# Nanobody substitutions against an Agaricomycetes glutathione peroxidase

Target, glutathione peroxidase from Agaricomycetes: MSAKDLVEKAIGGHQIAIFSKSYCPYCKRAKQLLKDNYPDATSVIYELDEMGEGSDIQAYLLQKTGQRTVPNVFIGQEHIGGCDDTVKAHSTKAIAPLLK

Starting nanobody (both chains numbered sequentially): QVQLVESGGGLVQAGGSLRLSCAASGIDSSFNLLGWYRQAPGKERELVAGIFVGDGETYYADSVKGRFTISRDNAKNTVYLQMNSLKPEDTAVYYCAAVRKSLGTKHYWGQGTQVTVSS

Backbone model:
């Protein structure tokens, strides 16, 4: 399965898709915020540092979104961004409408 | 308003060089990436080279590393792609693109310029 196919299936198949690195504090913060506040949303998390395809996935995400960094967060198929973007989207009540 | 206008495409023999230019107006700190994508017949559009607007670092696809160089002249609002050691596989329409950082990613595209590399 190509990096594109993996990313697009993750985004299309779940209300929340998070591309992450397991040791990254910003990734941990974003994951915890979404788990605590949106526990019923369907979600998938890919830990890119633990995957052979990790660098290919990041290259595709860069092509798709312009973002080279993790966490890389998608909600309702919309690109939210990184940790700060996720916190801001939550605090401005922008996330709940994306979850229907 | 964002405007992206490419020039510099054409027909070149394998091993040759071309320099693409993109007049890029309306690009500010709200953008993540400014760069070049290409689309060969029957293939999907792919990112070839980019400049990150925030810190000026560059990105190159593996297929062009060492052969292509992206640069930006901020005073002229122009992005360049110097393409050396061209191969027939580089034949494609090349698009100047800008990617905005906003809720929901937004790509802005130029009209494209054809590059054809003959053997």
């Amino acid at each position: 399965m190509s990096a594109k196919d993996l990313v697009e299936k993750a985004i299309g198949g779940h209300q929340i898709a998070i591309f992450s690195k397991s040791y990254c504090p910003y990734c941990k913060r974003a994951k915890q915020l979404l788990k605590d506040n949106y526990p019923d949303a369907t979600s998938v998390i890919y830990e890119l540092d633990e995957m052979g395809e990790g660098s290919d996935i990041q290259a595709y995400l860069l092509q798709k979104t312009g973002q080279r960094t993790v966490p890389n967060v998608f909600i309702g198929q919309e690109h939210i961004g990184g940790c700060d973007d996720t916190v801001k989207a939550h605090s401005t009540k922008a996330i709940a409408p994306l979850l229907k | 308003q964002v405007q992206l206008v490419e020039s510099g495409g054409g027909l070149v023999q394998a091993g040759g060089s071309l320099r693409l230019s993109c007049a890029a107006s309306g690009i500010d700190s709200s953008f993540n990436l400014l760069g070049w994508y290409r689309q060969a017949p029957g293939k999907e559009r792919e990112l070839v080279a980019g400049i990150f607007v925030g810190d000026g670092e560059t990105y190159y696809a593996d297929s062009v590393k060492g052969r292509f160089t992206i640069s930006r002249d901020n005073a002229k609002n122009t992005v360049y792609l110097q393409m050396n050691s061209l191969k027939p596989e580089d034949t494609a329409v090349y698009y100047c693109a800008a990617v905005r950082k906003s809720l929901g990613t937004k790509h802005y595209w130029g009209q494209g310029t054809q590059v054809t590399v003959s053997s």

All structures and binding effects described here are computed, and only experiments could confirm them.

## Around the target's G66 loop

Round 1 makes V99I in the nanobody's CDR3, where the valine rests against target G66. Predicted affinity is essentially unchanged, and the starting design remains the current lead. The isoleucine reaches target T65 as well as G66, while nanobody H107 moves its hydrogen bond from the backbone of target Q63 to that of K64 and stops packing on K64. An extra methyl group seems to fit without a net benefit.

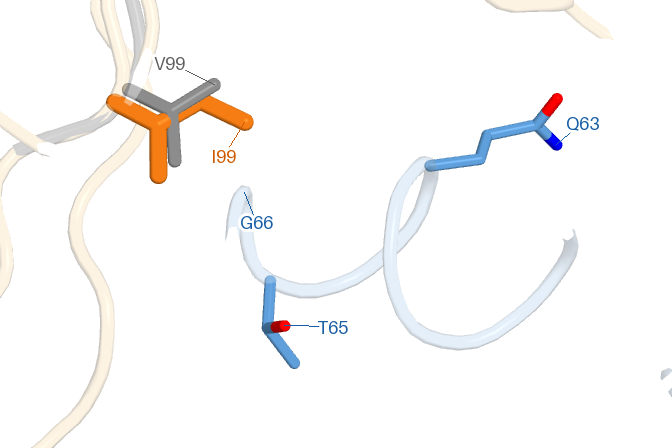
V99I beside target Q63, T65 and G66, with the old side chain gray, the new one orange and target residues blue. Throughout, dashed lines are the polar contacts of just the one model drawn; the discussion ignores those that don't recur across predictions.

Round 2 combines N32E in CDR1 with S102A in CDR3. N32 lies against target G66, and S102 only grazes target H79. The variant ranks far worse and has no reliably modelled binding position. A negative charge may be unwelcome beside this loop, although the two substitutions cannot be separated.

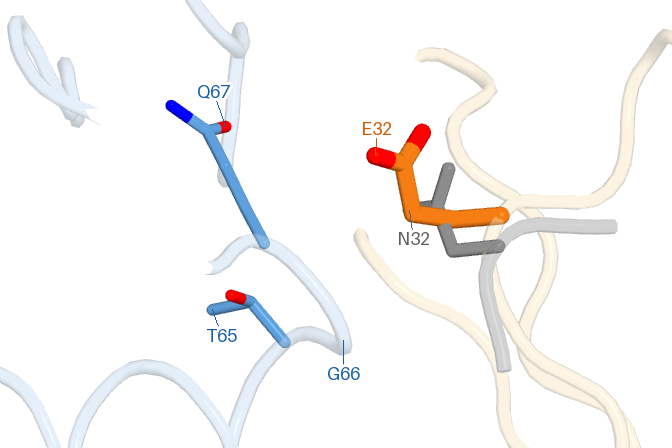
N32E with target T65, G66 and Q67.

Round 3 pairs L33V, at a CDR1 leucine that touches target G66, with E57K, at a CDR2 glutamate that forms a salt bridge with target R68. Predicted affinity falls sharply, and the placement of the nanobody becomes uncertain. Valine may be too short to reach the loop, and lysine would put a positive charge near the arginine. Either could be responsible.

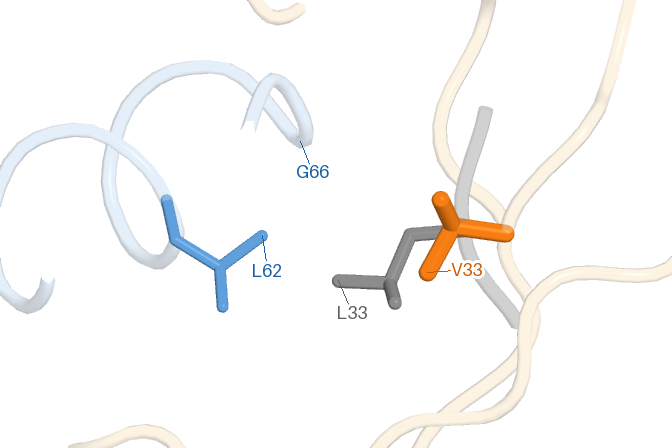
L33V, laid onto the earlier design's pose, with target L62 and G66.

In round 4, N32H replaces the asparagine against target G66, and H107Y replaces a CDR3 histidine that hydrogen-bonds to the backbone of target Q63 and packs on K64. Together they are expected to reduce affinity greatly. No dependable complex emerges, so it remains open whether the ring at 32 or the larger ring at 107 fits poorly.

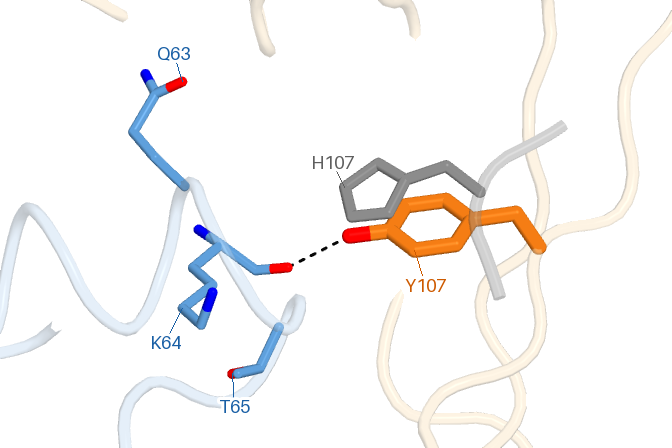
H107Y with target Q63, K64 and T65.

Round 5 tests N32F alone, again changing the side chain next to target G66. The design ranks far below the current lead and lacks a well-defined pose. Here the loss belongs to position 32, where a rigid, nonpolar ring probably suits the exposed loop backbone less well than a small amide does.

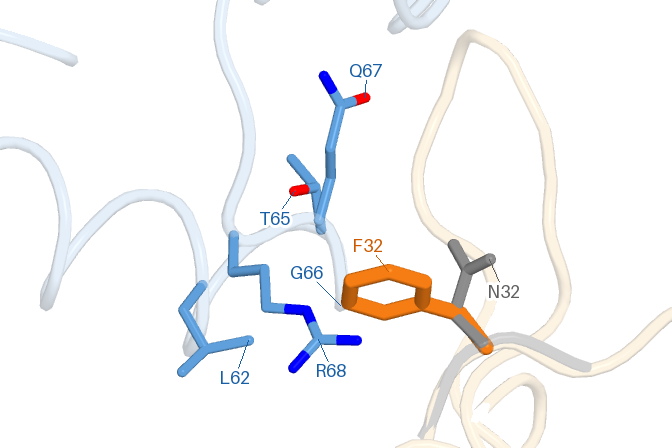
N32F, laid onto the earlier design's pose, with target L62 and T65 through R68.

Round 6 introduces F52W and G104S. F52 in CDR2 packs against target L62 and R68, while G104 in CDR3 makes a backbone-to-backbone hydrogen bond with target H79. Predicted affinity decreases steeply. The tryptophan keeps both contacts and adds a hydrogen bond to the backbone of target G66, but the serine loses the H79 bond and merely brushes target E78. Disturbed backbone pairing is a plausible cause, though a cost from the larger ring is not excluded.

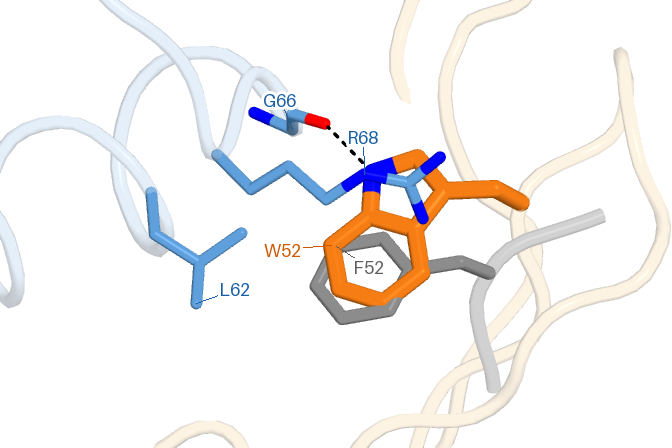
F52W with target L62, G66 and R68.

Round 7 makes V99D, at the valine touching target G66. A large fall in predicted affinity follows, with no trustworthy binding position. Since isoleucine is tolerated here, the site appears to prefer a hydrocarbon side chain. Aspartate would have to give up water without an obvious positive partner.

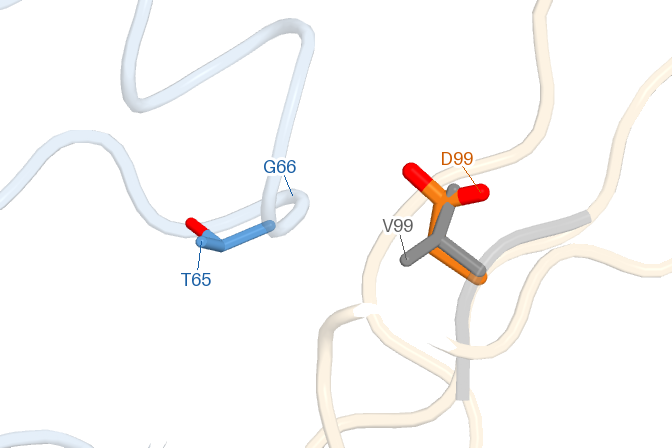
V99D, laid onto the earlier design's pose, with target T65 and G66.

## The H79–I80 strand and its surroundings

Round 8 changes two CDR3 neighbors with S102E and L103F. The serine has only marginal contact with target H79, whereas the leucine packs against target I80. The pair ranks worse, so the starting design is still the current lead. Neither new residue holds a steady contact with the target. The ring may fit poorly against I80, or the glutamate may displace the loop.

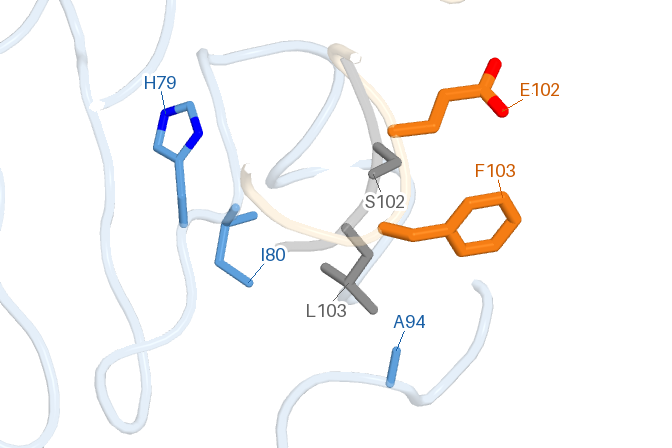
S102E and L103F with target H79, I80 and A94.

Round 9 brings together N32R and L103I, at the residues resting on target G66 and I80, respectively. Predicted affinity rises, and this variant becomes the current lead. The arginine keeps the G66 contact, extends along target Q67 and forms a salt bridge with target D85. The isoleucine still packs on I80, while nanobody H107 loses its packing on target K64. The new charge pair is the likeliest source of the gain, although this round does not isolate it.

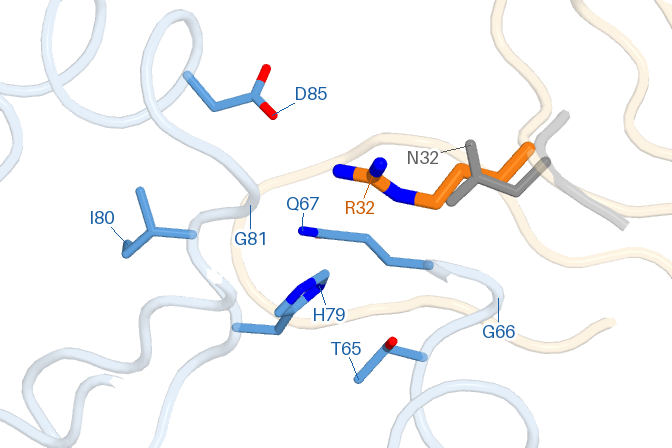
N32R with target T65 through Q67, H79 through G81, and D85.

## The flank formed by L62 and R68

Round 10 applies S30G to a CDR1 serine with no stable target contact and Y59S to a CDR2 tyrosine that packs on target L62. The combination is expected to enhance affinity, and both substitutions are carried forward. G30 makes no steady contact either, and S59 hardly reaches L62. Elsewhere, nanobody T105 gains packing on target H79, and R32 loses packing on target Q67. These contacts do not clearly explain the improvement.

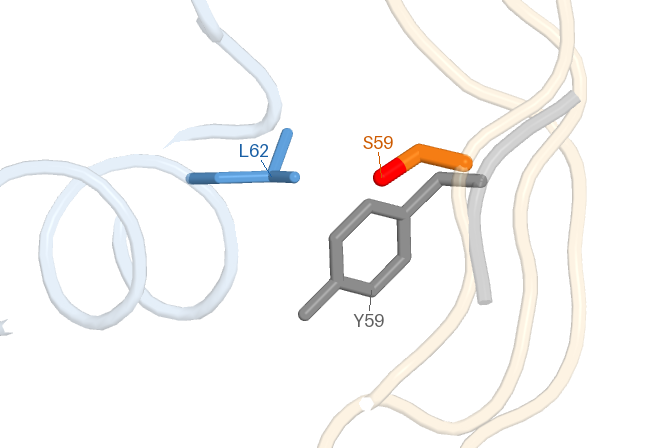
Y59S with target L62.

Round 11 couples D55Y, at a CDR2 aspartate salt-bridged to target R68, with S102N, at the serine skimming target H79. Predicted affinity decreases. The tyrosine finds no lasting partner, and the asparagine stays as peripheral as the serine. Nanobody T105 loses its packing on H79, while H107 gains a hydrogen bond to the backbone of target Q63. Removing the charge that complements R68 is the most evident explanation, though it is not tested alone.

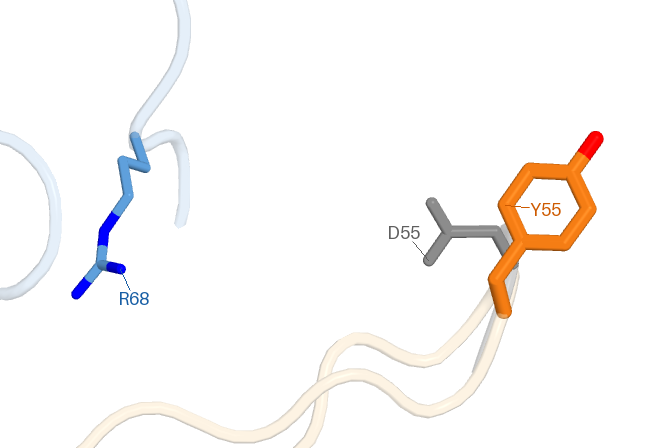
D55Y with target R68.

## CDR3 and CDR1 across the strand and D85

Round 12 makes G104K and T105D. The glycine pairs with the backbone of target H79, and the threonine packs on target T65 and H79 and hydrogen-bonds to H79. This design ranks below the current lead. The lysine keeps the backbone bond and touches target E78, while the aspartate holds on to H79 but loses T65. Nanobody R32 and H107 gain hydrogen bonds, but framework Y37 no longer packs on target Q63. The lost packing may outweigh the added polar contacts.

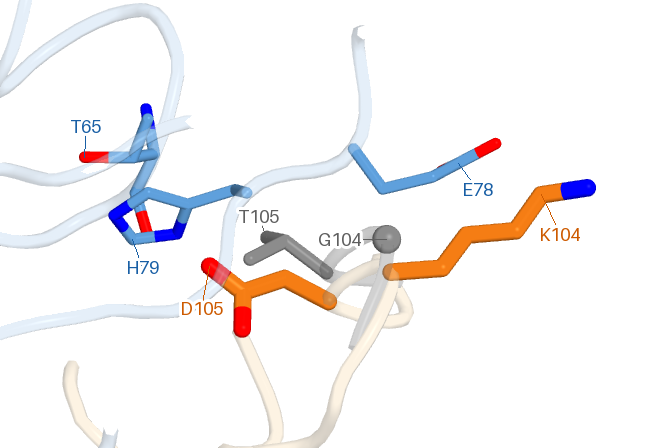
G104K and T105D with target T65, E78 and H79.

Round 13 restores two starting residues with R32N and I103L. In the current lead, R32 touches target G66 and pairs with D85, and I103 packs on target E78 and I80. Predicted affinity falls a long way. The asparagine retains only G66, and the leucine makes glancing contacts with target E78, H79, I80 and L98. Nanobody H107 regains contacts with target Q63 and K64, while Y37 loses packing on Q63. The missing salt bridge and looser fit at I80 may both contribute.

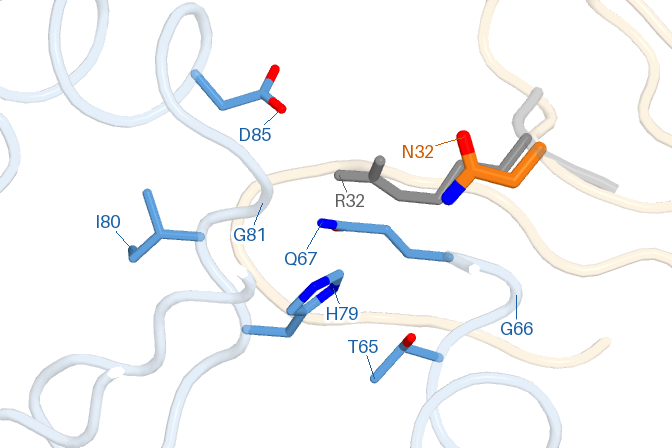
R32N with target T65 through Q67, H79 through G81, and D85.

Round 14 tries D28T at a CDR1 position with no persistent target contact. The ranking is about the same, and the substitution is not kept. The threonine also stays clear of the target. A salt bridge appears between nanobody K101 and target D85, which shows that an additional modelled contact need not improve a design.

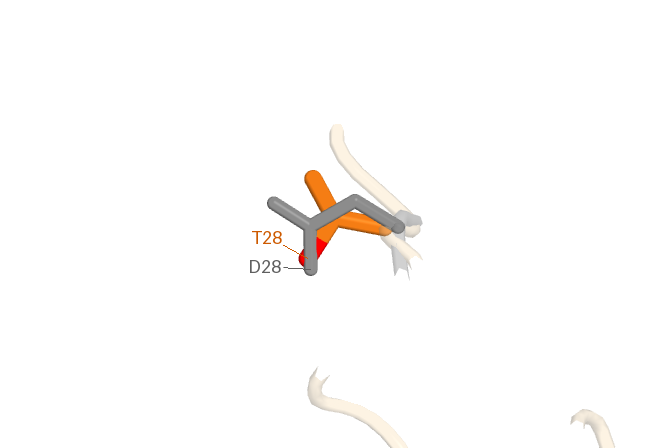
D28T, with no target residue close enough to be drawn.

Round 15 makes S102M, replacing the serine at the fringe of target H79. Predicted affinity increases, and the variant takes over as the current lead. Methionine touches H79 just as lightly and no other contact changes, so the contacts leave the gain unexplained. An effect on the shape of CDR3 is possible.

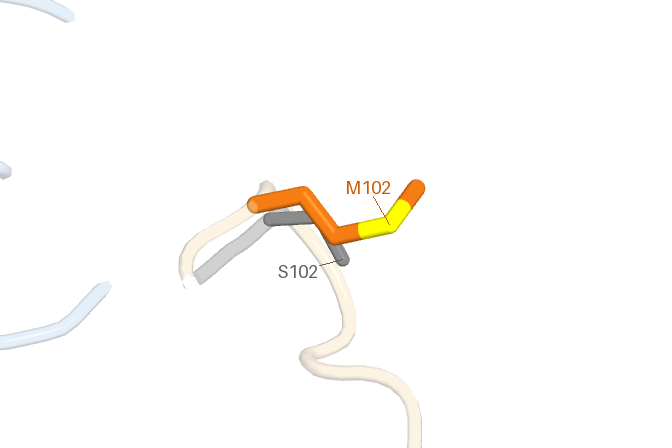
S102M, with no target residue close enough to be drawn.

Round 16 makes R32N on its own. The arginine now packs on target G66, hydrogen-bonds to Q67 and forms the salt bridge with D85. The variant ranks far worse. The asparagine packs on G66 and bonds to its backbone, but reaches neither Q67 nor D85. Nanobody K101 picks up D85, and V99 and H107 each gain a contact, without making up the loss. This isolates the value of R32, which probably lies in its combination of reach and positive charge.

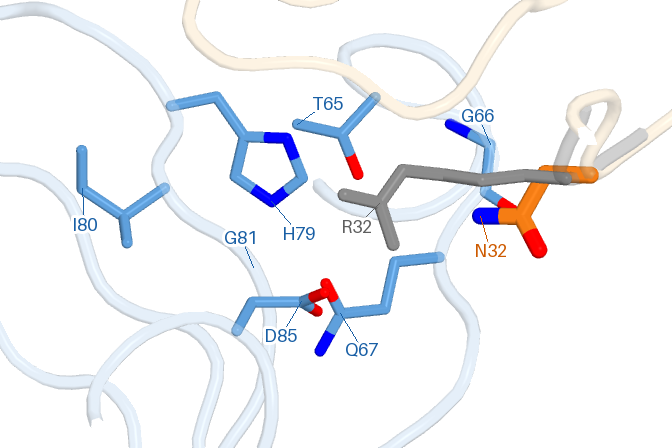
R32N with target T65 through Q67, H79 through G81, and D85.

Round 17 introduces G104Q at the glycine whose backbone bonds to target H79. It is expected to reduce affinity substantially. The glutamine lies against target E78, but the H79 bond disappears and neighboring I103 comes off target I80. Glycine probably lets CDR3 settle against the strand most easily. Lysine preserves the bond in round 12, so a side chain does not always break it, but every design that replaces G104 ranks worse.

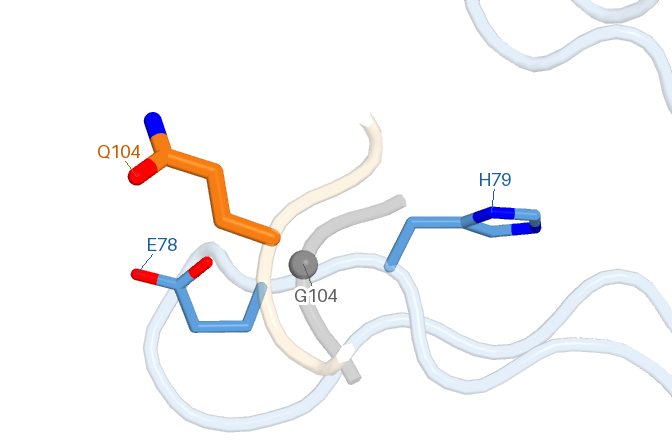
G104Q with target E78 and H79.

Round 18 combines L33Q, at the leucine against target G66, with D55E, at the aspartate paired with target R68. Predicted affinity drops heavily, and the complex cannot be modelled with confidence. D55E keeps the charge but lengthens the side chain, while L33Q makes a nonpolar contact polar. The latter seems the more disruptive change, but their effects are not resolved.

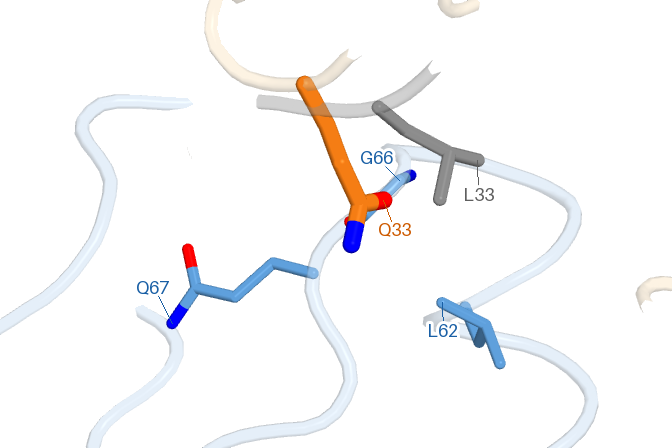
L33Q with target L62, G66 and Q67.

## The interface as a whole

The best design is the lead from round 15, carrying S30G, N32R, Y59S, S102M and L103I. It ranks far better than the starting nanobody, and its interface is predicted with confidence.

Final nanobody: QVQLVESGGGLVQAGGSLRLSCAASGIDSGFRLLGWYRQAPGKERELVAGIFVGDGETSYADSVKGRFTISRDNAKNTVYLQMNSLKPEDTAVYYCAAVRKMIGTKHYWGQGTQVTVSS

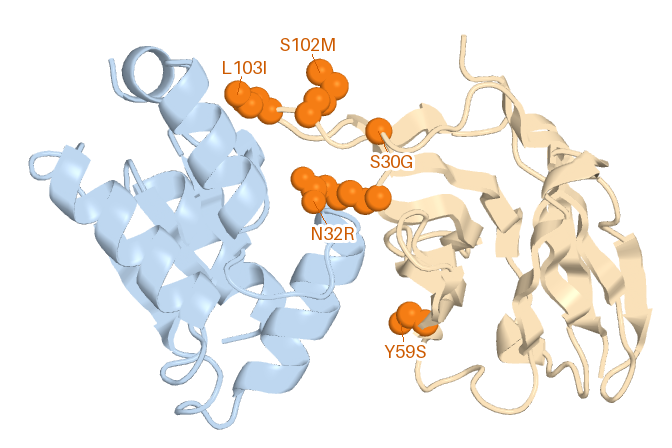
The final complex, with the target pale blue, the nanobody pale orange and the side chains that differ from the start as orange spheres.

The predictions favor a long, positively charged side chain at nanobody position 32, where arginine lies along target G66 and Q67 and reaches D85. Along the target's strand, they favor a branched aliphatic residue at 103 against I80, glycine at 104 for backbone pairing with H79, and threonine at 105 against T65 and H79. Methionine is preferred at 102, and the pair G30 and S59 also helps, for reasons the contacts do not reveal.

On the other flank, the favored design keeps L33 against target G66, F52 against L62 and R68, and a negative charge at 55 facing R68. These preferences are less certain because each position is changed only alongside another. In the framework, Y37 contacts target Q63, L47 contacts L62 and Q63, and E44 forms a salt bridge with K4, though none of the three is varied.

The clearest things to avoid are phenylalanine or a return to asparagine at 32, aspartate in place of the nonpolar residue at 99, and glutamine at 104. Paired substitutions also argue against glutamate or histidine at 32, other replacements of G104, shorter or polar residues at 33, and removal of the acidic side chains near target R68.